# Single replacements in an antibody Fv against Gp90

The target is Gp90, with this sequence: MRKIEQQMNAALANSKNWQSGNTSVHFNEENNTSIVRLHGNKIAVLGEDFLEIFDGGWQTTTTKSRLNAIINRFCNGVTDGVFQKNYEWFVRDNNVTKEFTNGYIFA

The starting Fv, numbered sequentially along each chain: VH: QVQLVQSGAEVKKPGASVKVSCKASGYTFEDSVIHWVRQAPGQGLEWMGRILAKNGVTKYAPRLQDRVTMTRDTSTSTVYMELSSLRSEDTAVYYCARIGIKHVSYWGQGTTVTVSS VL: DVVMTQSPLSLPVTLGQPASISCKSSQSLLELIGYIRLNWFQQRPGQSPRRLIYEASNRASGVPDRFSGSGSGTDFTLKISRVEAEDVGVYYCMQTLFSPYTFGQGTRLEIK

Predicted complex (target, then binder):
Amino acid sequence: MRKIEQQMNAALANSKNWQSGNTSVHFNEENNTSIVRLHGNKIAVLGEDFLEIFDGGWQTTTTKSRLNAIINRFCNGVTDGVFQKNYEWFVRDNNVTKEFTNGYIFA
Amino acid sequence: QVQLVQSGAEVKKPGASVKVSCKASGYTFEDSVIHWVRQAPGQGLEWMGRILAKNGVTKYAPRLQDRVTMTRDTSTSTVYMELSSLRSEDTAVYYCARIGIKHVSYWGQGTTVTVSS
Amino acid sequence: DVVMTQSPLSLPVTLGQPASISCKSSQSLLELIGYIRLNWFQQRPGQSPRRLIYEASNRASGVPDRFSGSGSGTDFTLKISRVEAEDVGVYYCMQTLFSPYTFGQGTRLEIK
């Protein structure tokens, strides 16, 4: 896991605001949710019960890396993830593969 | 404050169905995942399944999937669990819960369902 | 299904003394990148369960530091360093790595 992703995940786990380079975490105390942004674009919302994911408008290797780091920390990294096959993004959730959609929820 | 308030106790005959409600308050309902867990008298806890409040997508324990249905009503911030073809073995306290992927959990007060002739 | 086996099932303890509860899983709960999907819950008499420990060793918010969890793979332990009267109840381990989620059978802690 990349150092920036370790720091991102620490901020998420501790409900802290954080920014480094192209990645930021903002915690909203009113609903206990954190928003992760990459290059200013929302890529994830982490609530107390769920993780909601987005491609941020671009399906890049960096976006996929950030999303998988979050999934591995807060979901099940053995059975869950985001991957690419034939230039298309997919979600794996409890080992069931689905097309990627913005707003997909892991719970 | 986050609260989960469940419907009252029920007595049913074998073969009937029961529908237990769980009303959420103190937070944005669509931000929650509601689990159902039951506890037979003097026994331990059994996970039954869960429902995503946002879109209604469910996951059920395989042993119960033919008999359990979970639904939600976003306009009333309420989740329902329905168990059909009741047997005496279904006598239990039924809990709704938010079992967060972070460090918190919130549980309803429980609903006693008694299945007897 | 992953079977979670607790021991002892009944645990009488003298006030102020330590308590230790074992939980064993039928499959490893260590996920590929080292996170452990093992929780401990406490259920006081007449109350709903509450989470004490998540990820095998992290205390949930508001849980006293006399509670600690340890273990990895298949063997997990909940410890109470000094048992207080309010600790009476049933303790459950729960795995959340494999569907369906499963609980241990529970350990009933009582004051002698």
């Amino acid at each position: 896991m990349r150092k920036i992703e370790q720091q991102m995940n620490a901020a998420l786990a501790n409900s802290k605001n954080w920014q480094s380079g192209n990645t930021s975490v903002h915690f909203n105390e009113e609903n206990n949710t954190s928003i992760v942004r990459l290059h200013g674009n929302k890529i994830a919302v982490l609530g107390e019960d769920f993780l909601e994911i987005f491609d941020g408008g671009w399906q890049t290797t960096t976006t996929k890396s950030r999303l998988n780091a979050i999934i591995n920390r807060f979901c099940n990294g053995v059975t869950d993830g985001v991957f690419q096959k034939n230039y298309e993004w997919f979600v794996r959730d409890n080992n069931v593969t689905k097309e990627f959609t913005n707003g997909y929820i892991f719970a | 404050q986050v609260q989960l308030v469940q419907s009252g106790a029920e007595v049913k005959k074998p073969g009937a169905s029961v529908k237990v409600s769980c009303k959420a308050s103190g937070y944005t309902f669509e931000d929650s995942v509601i689990h159902w867990v039951r506890q037979a008298p003097g026994q331990g806890l059994e996970w039954m399944g869960r429902i995503l409040a946002k879109n209604g997508v469910t996951k059920y324990a395989p042993r119960l999937q033919d008999r359990v249905t979970m639904t939600r009503d976003t306009s009333t911030s309420t989740v329902y669990m329905e168990l059909s073809s009741l047997r005496s073995e279904d006598t239990a306290v039924y809990y709704c819960a938010r079992i967060g992927i972070k460090h918190v959990s919130y549980w309803g007060q429980g609903t006693t369902v008694t299945v007897s002739s | 299904d992953v079977v979670m086996t607790q021991s002892p099932l009944s645990l009488p303890v003298t006030l102020g003394q330590p308590a230790s509860i074992s939980c064993k899983s039928s499959q490893s709960l260590l996920e590929l990148i080292g996170y452990i999907r093992l929780n401990w819950f406490q259920q006081r008499p007449g109350q709903s369960p509450r989470r004490l420990i998540y990820e095998a060793s992290n205390r949930a918010s508001g849980v006293p530091d006399r509670f600690s969890g340890s273990g990895s793979g298949t063997d997990f332990t909940l410890k109470i360093s000094r048992v207080e009267a309010e600790d009476v109840g049933v303790y459950y381990c729960m795995q959340t790595l494999f569907s369906p989620y499963t609980f241990g059978q529970g350990t009933r802690l009582e004051i002698k």

All structures and binding effects described here are computed predictions, and none has been measured in a laboratory.

Design 1. According to the prediction, VH Arg98Lys makes the binder far worse at holding the target than the starting Fv, our first reference. In CDR-H3, VH Arg98 forms salt bridges with target Glu48 and Asp49. The lysine variant cannot be placed reliably on the target, so its contacts are unknown. Since lysine keeps the positive charge, arginine's reach and broad guanidinium group probably matter too.

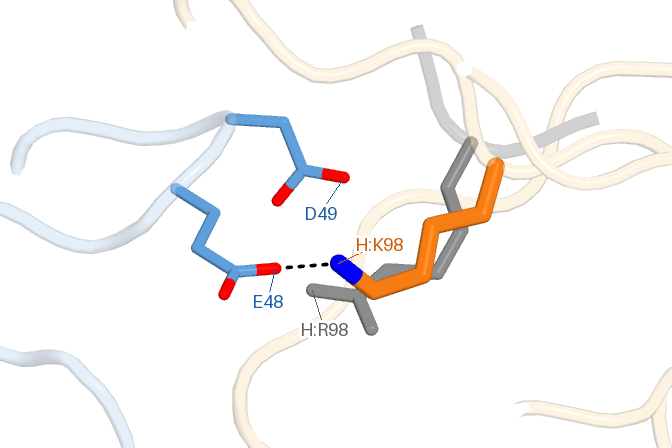
VH Arg98Lys beside target Glu48 and Asp49, with the old side chain in gray, the new in orange and target residues in blue. The close-ups each come from a single predicted structure, whose polar contacts are dashed; a bond that most other predictions lack is treated as absent in the text.

Design 2. The VH Lys102Arg mutant looks like a wash in the model, and the reference stays. Either side chain at this CDR-H3 position hydrogen-bonds to target Ser15 and the Leu12 backbone and rests against Leu46, which may explain the tie. A main-chain hydrogen bond with target Glu48 disappears, as does the contact of VH Asp31 with target Phe50, at no evident cost.

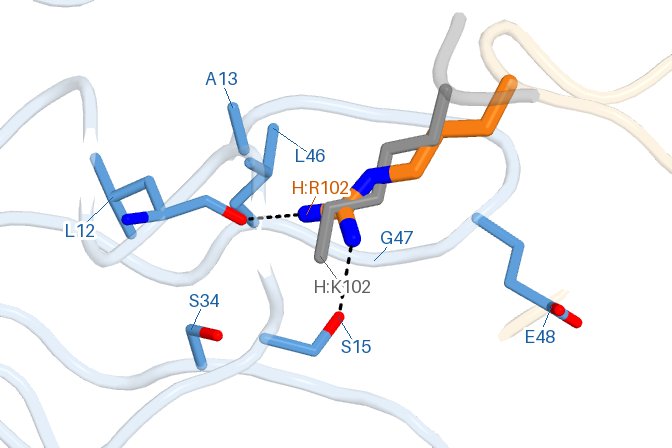
VH Lys102Arg with target Leu12, Ser15, Leu46 and Glu48.

Design 3. With VL Glu55Asp, the complex is expected to form less readily. The CDR-L2 glutamate makes a salt bridge with Arg73 on a target helix, whereas aspartate finds no lasting partner. The charge is the same, but the side chain is one methylene shorter and probably falls short. A new contact between VH Ile101 and target Phe74 does not compensate.

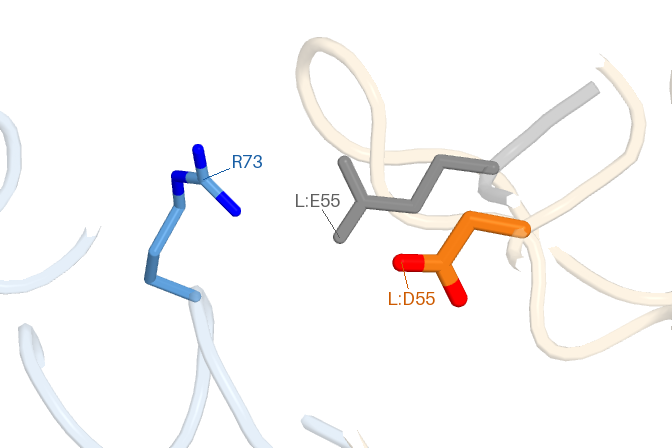
VL Glu55Asp with target Arg73.

Design 4. Carrying VL Glu31Asn, the Fv is predicted to bind the target far more readily. The glutamate in CDR-L1 only grazes target Asn72, Cys75, Asn76 and Gly77. Asparagine hydrogen-bonds to the backbone of target Asn72 and Arg73, and nearby VL Ile33 gains contact with target Met1. An amide can donate hydrogen bonds to backbone carbonyls while a carboxylate cannot, a likely source of the gain. This design becomes the reference.

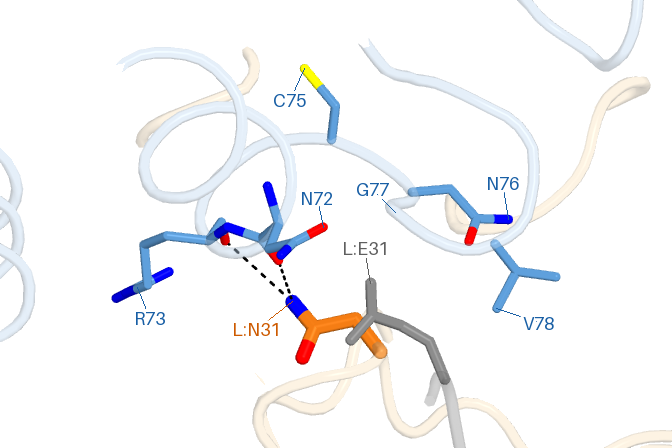
VL Glu31Asn with target Asn72, Arg73 and Cys75 through Val78.

Design 5. The VH Lys59Asn variant's modelled grip is about as tight as before, so the reference is unchanged. CDR-H2 gives up a salt bridge with target Asp93, and asparagine makes no persistent contact. Meanwhile, VH Arg50 and VH Leu52 settle against target Ala107, and VL Tyr101 hydrogen-bonds to its backbone. These gains may offset the loss, or the bridge may simply contribute little.

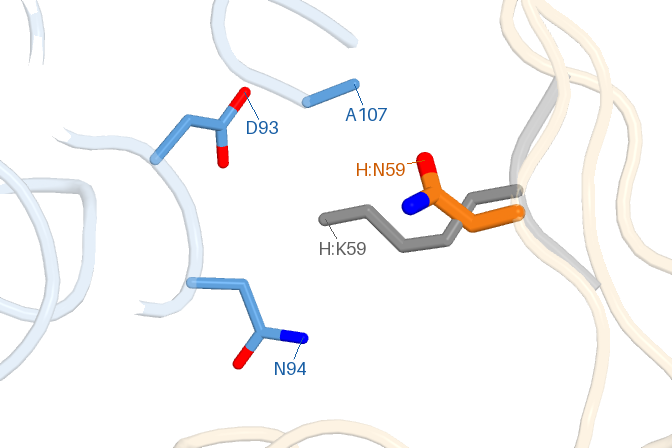
VH Lys59Asn with target Asp93, Asn94 and Ala107.

Design 6. The prediction is that VH Ile101Arg leaves the binder much worse at holding the target. This CDR-H3 isoleucine lies against target Leu46, Asp49 and Phe50. Arginine lies against Leu46, Glu48 and Phe74 instead, adding hydrogen bonds to the target backbone at Gly47 and Glu48. Its neighbour VH Lys102, however, loses its hydrogen bonds to target Leu12 and Glu48 and its contact with Leu46. A long, charged side chain seems to suit this partly hydrophobic site poorly, despite the new bonds.

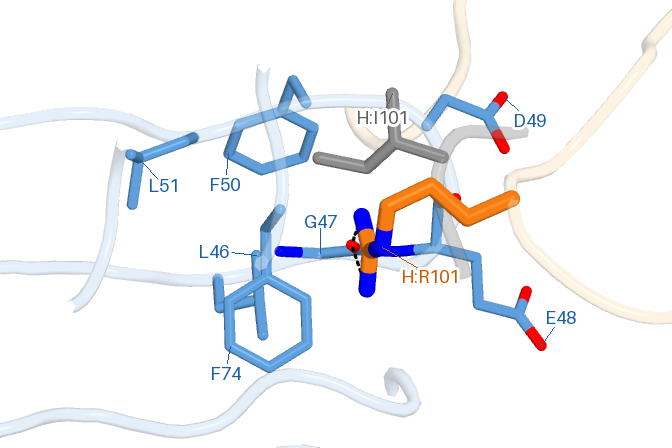
VH Ile101Arg with target Leu46 through Leu51 and Phe74.

Design 7. In the model, the VH Val33Met mutant looks like a large step backward. The CDR-H1 valine fits against target Asp49 and Ala107 while its backbone hydrogen-bonds to Asp49. Methionine yields no trustworthy arrangement of the complex. One plausible reading is that the space accepts a compact side chain and cannot take a longer one.

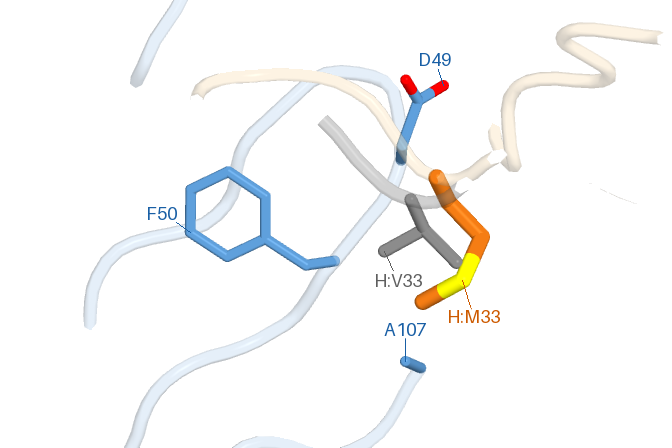
VH Val33Met with target Asp49, Phe50 and Ala107.

Design 8. If the binder takes VH Arg50Ser, its complex is predicted to form far less readily. From CDR-H2, arginine hydrogen-bonds to the backbone of Ala107, the last residue of the target sequence. Serine, presumably too short to span the gap, makes no stable contact. VH Lys54 also stops resting on target Ile105.

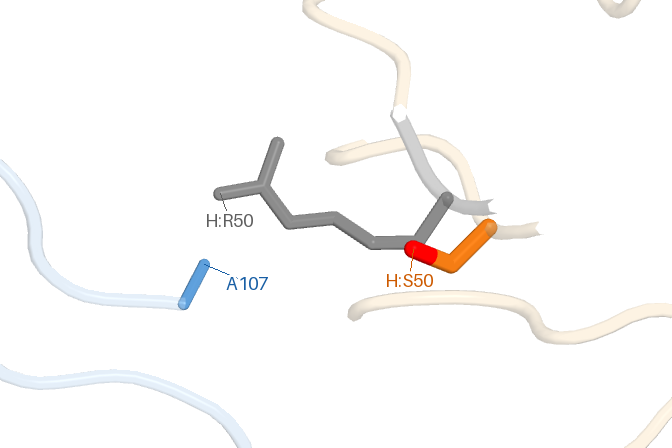
VH Arg50Ser with target Ala107.

Design 9. With VH Gly100Asp in place, the Fv is computed to bind much less readily. The CDR-H3 glycine just brushes target Glu48 and Asp49, but aspartate presses a negative charge against Glu48, making repulsion a likely cause. The losses spread: VH Val104 leaves target Glu48, while VH Arg50 and VH Lys102 lose their hydrogen bonds to the target backbone at Ala107 and Leu12, respectively.

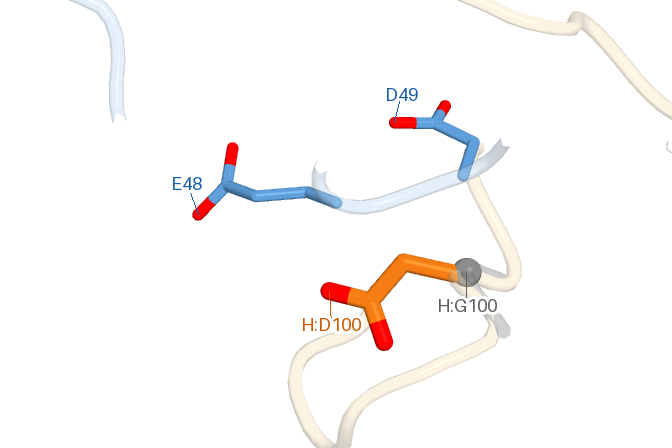
VH Gly100Asp with target Glu48 and Asp49.

Design 10. The VL Phe98Leu variant's predicted grip is looser than the reference's. In CDR-L3, phenylalanine makes only glancing contact with target Asn76, and leucine does likewise with Asn76 and Thr79. These local contacts do not explain the result. Elsewhere, VH Arg50 loses its hydrogen bond to target Ala107, so the effect may be indirect.

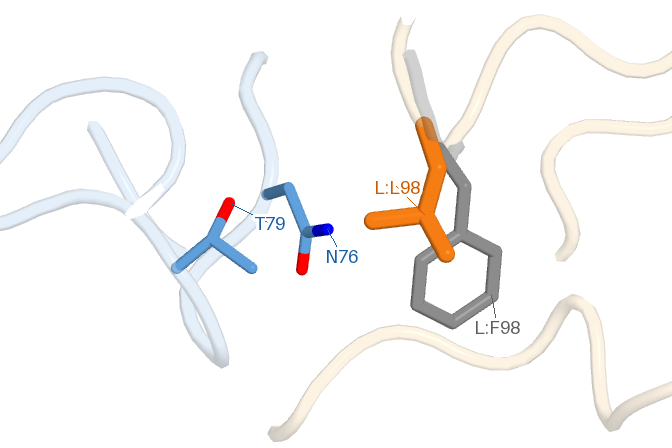
VL Phe98Leu with target Asn76 and Thr79.

Design 11. According to the model, VH Ile101Val makes the binder worse at holding the target. Valine keeps the main-chain hydrogen bond with target Glu48 and the packing against Asp49 and Phe50, but no longer reaches Leu46. Read alongside the arginine in design 6, this suggests that the position needs both hydrophobic character and sufficient size.

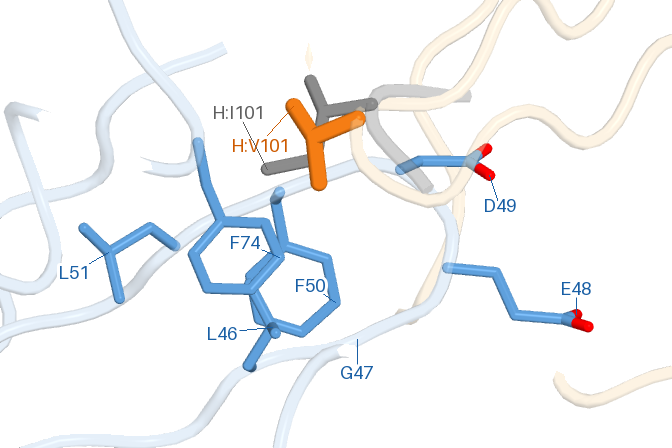
VH Ile101Val with target Leu46, Glu48, Asp49 and Phe50.

Design 12. The VH Lys102Asn mutant looks like a step backward in predicted binding. Lysine hydrogen-bonds to target Ser15 and the Leu12 backbone, lies along Leu46 and Glu48, and shares a main-chain bond with Glu48. Asparagine retains only the packing against Glu48. Short and polar, it may lack the hydrocarbon surface that both lysine and arginine offer here.

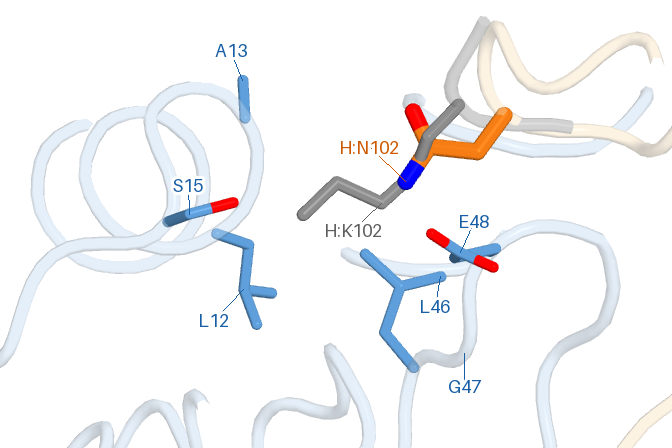
VH Lys102Asn with target Leu12, Ser15, Leu46 and Glu48.

Design 13. After VH Arg98Tyr, the complex is expected to form far less readily. No dependable bound structure emerges, so there are no new contacts to inspect. Tyrosine is large but neutral and cannot reproduce arginine's salt bridges with target Glu48 and Asp49. Bulk alone appears to be no substitute.

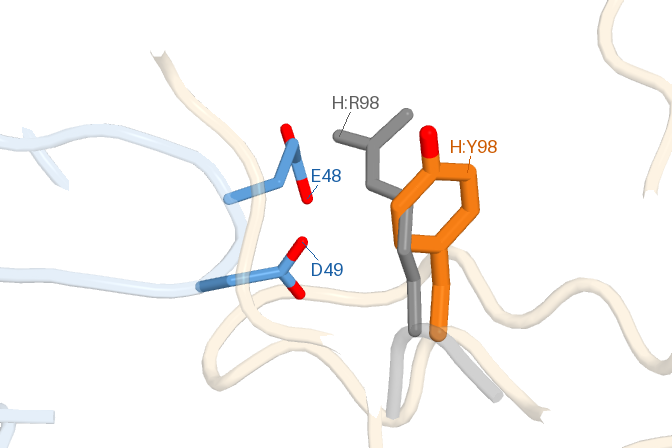
VH Arg98Tyr with target Glu48 and Asp49.

Design 14. Bearing VH Arg98Glu, the Fv is predicted to bind far less readily. Its placement is again uncertain, but in the reference geometry an acid would face target Glu48 and Asp49, probably turning attraction into repulsion. With lysine, tyrosine and glutamate all faring badly, the site seems to require both arginine's charge and its shape.

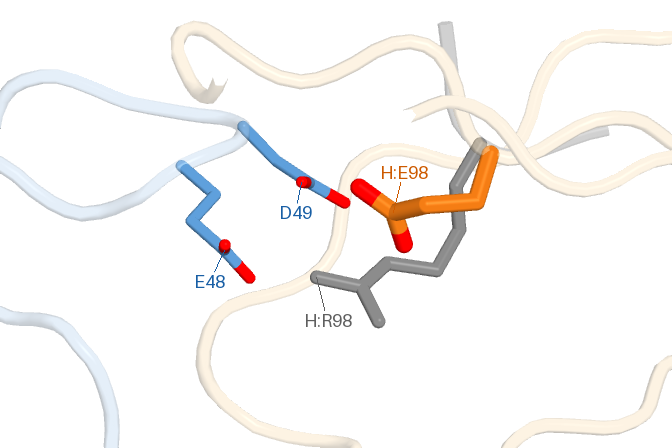
VH Arg98Glu, laid onto the earlier design's pose, with target Glu48 and Asp49.

Design 15. The VL Ile33Ser variant's computed grip is tighter than before. Isoleucine in CDR-L1 leans on target Met1, Asn72 and Arg73. Serine stays against Arg73 and hydrogen-bonds to the backbone of Asn72 and Arg73, while VH Lys102 gains contact with target Ala13. As in design 4, a small hydrogen-bond donor appears to suit this stretch of helix. The reference now carries VL Glu31Asn + VL Ile33Ser.

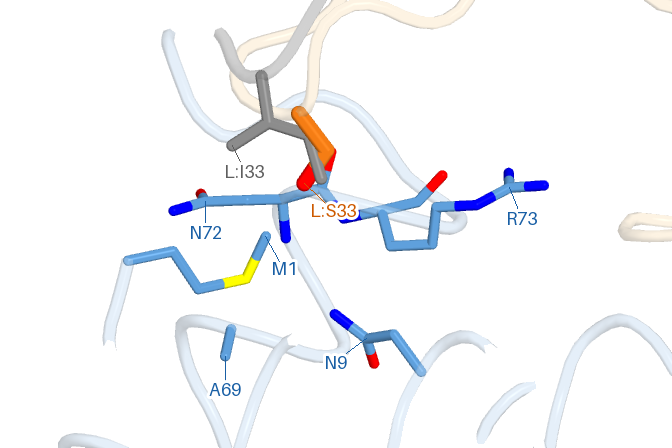
VL Ile33Ser with target Met1, Asn72 and Arg73.

Design 16. By the prediction, VL Arg37Pro makes the binder worse at holding the target. This CDR-L1 arginine sits near the like charge of target Arg73, and proline removes that pairing without making a regular contact of its own. VH Arg98 gains packing against target Asp49, while VH Lys102 loses target Ala13. The contacts offer no clear explanation, though proline's rigid ring and missing backbone NH may distort the loop.

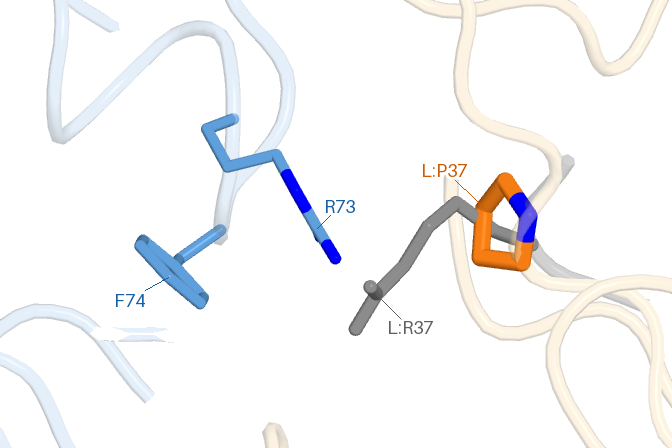
VL Arg37Pro with target Arg73 and Phe74.

Design 17. As modelled, the VH Leu52Tyr mutant looks like a setback. Tyrosine keeps the CDR-H2 leucine's contact with target Ile105, reaches Phe50 and hydrogen-bonds to Glu52. VH Asp31 also gains contacts with target Asn31 and Phe50, and VL Ser33 adds a main-chain bond with target Asn72. Only the packing of VH Lys54 against target Ile105 is lost. The contacts do not account for the outcome, a reminder that adding interactions need not improve a design.

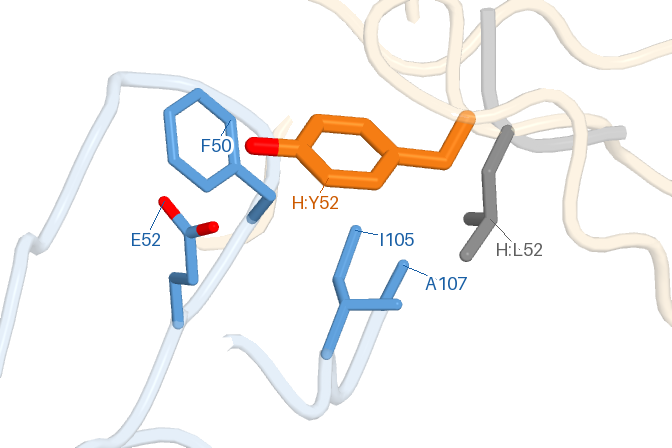
VH Leu52Tyr with target Phe50, Glu52, Ile105 and Ala107.

Design 18. If the binder takes VH Lys102Leu, its complex is predicted to form more readily. Leucine gives up lysine's hydrogen bonds with target Leu12, Ser15 and Glu48 and its contact with Leu46, keeping only the packing against helical Ala13. VL Arg37 gains a hydrogen bond to the target Cys75 backbone and no longer crowds the charge of Arg73. With arginine equivalent and asparagine worse, hydrocarbon surface may be what counts here, and leucine supplies it without a charge to desolvate. This replacement is kept.

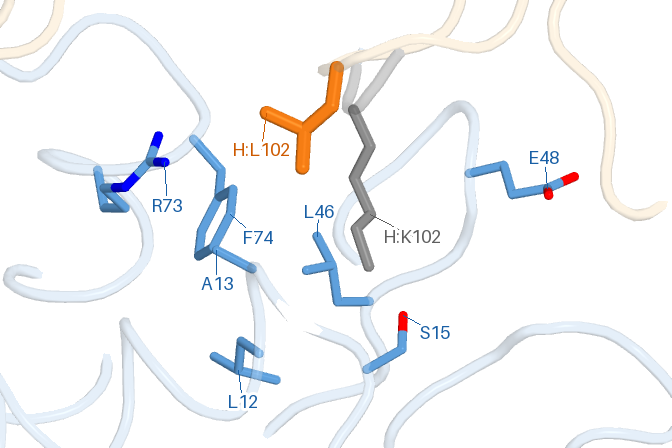
VH Lys102Leu with target Leu12, Ala13, Ser15, Leu46 and Glu48.

The best design overall is design 18, which combines VL Glu31Asn + VL Ile33Ser + VH Lys102Leu. It is predicted to bind far better than the starting Fv, and its interface is modelled with confidence.

Its sequence is: VH: QVQLVQSGAEVKKPGASVKVSCKASGYTFEDSVIHWVRQAPGQGLEWMGRILAKNGVTKYAPRLQDRVTMTRDTSTSTVYMELSSLRSEDTAVYYCARIGILHVSYWGQGTTVTVSS VL: DVVMTQSPLSLPVTLGQPASISCKSSQSLLNLSGYIRLNWFQQRPGQSPRRLIYEASNRASGVPDRFSGSGSGTDFTLKISRVEAEDVGVYYCMQTLFSPYTFGQGTRLEIK

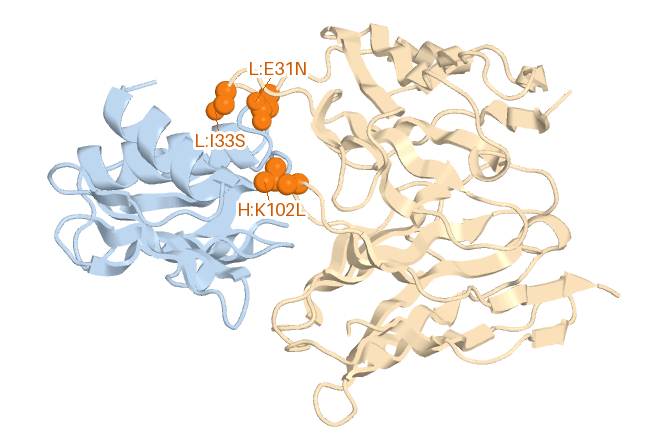
The whole final complex, with the target in pale blue, the binder in pale orange and the side chains that differ from the start as orange spheres.

What does Gp90 want from a binder? At the target's acidic loop, Glu48 and Asp49, the predictions favor arginine at VH 98, supported by a compact valine at VH 33 and glycine at VH 100. They favor hydrophobic side chains further along CDR-H3: isoleucine at VH 101, against target Phe50 and Phe74 in the final complex, and leucine at VH 102, against target Ala13. In CDR-H2, they favor a long donor, arginine, at VH 50 to reach the target Ala107 backbone, and leucine over tyrosine at VH 52. The salt bridge from VH Lys59 appears dispensable.

Around target Asn72 and Arg73, the predictions favor small, neutral side chains that hydrogen-bond to the backbone, namely asparagine at VL 31 and serine at VL 33. At VL 55 they favor glutamate, which is long enough to pair with target Arg73.

The same predictions argue against acids facing the acidic loop, arginine at VH 101, a short polar residue at VH 102, extra length at VH 33 and proline at VL 37. Even conservative replacements deserve caution, since VH Arg98Lys, VH Ile101Val, VL Glu55Asp and VL Phe98Leu all preserve charge or hydrophobic character and still weaken predicted binding.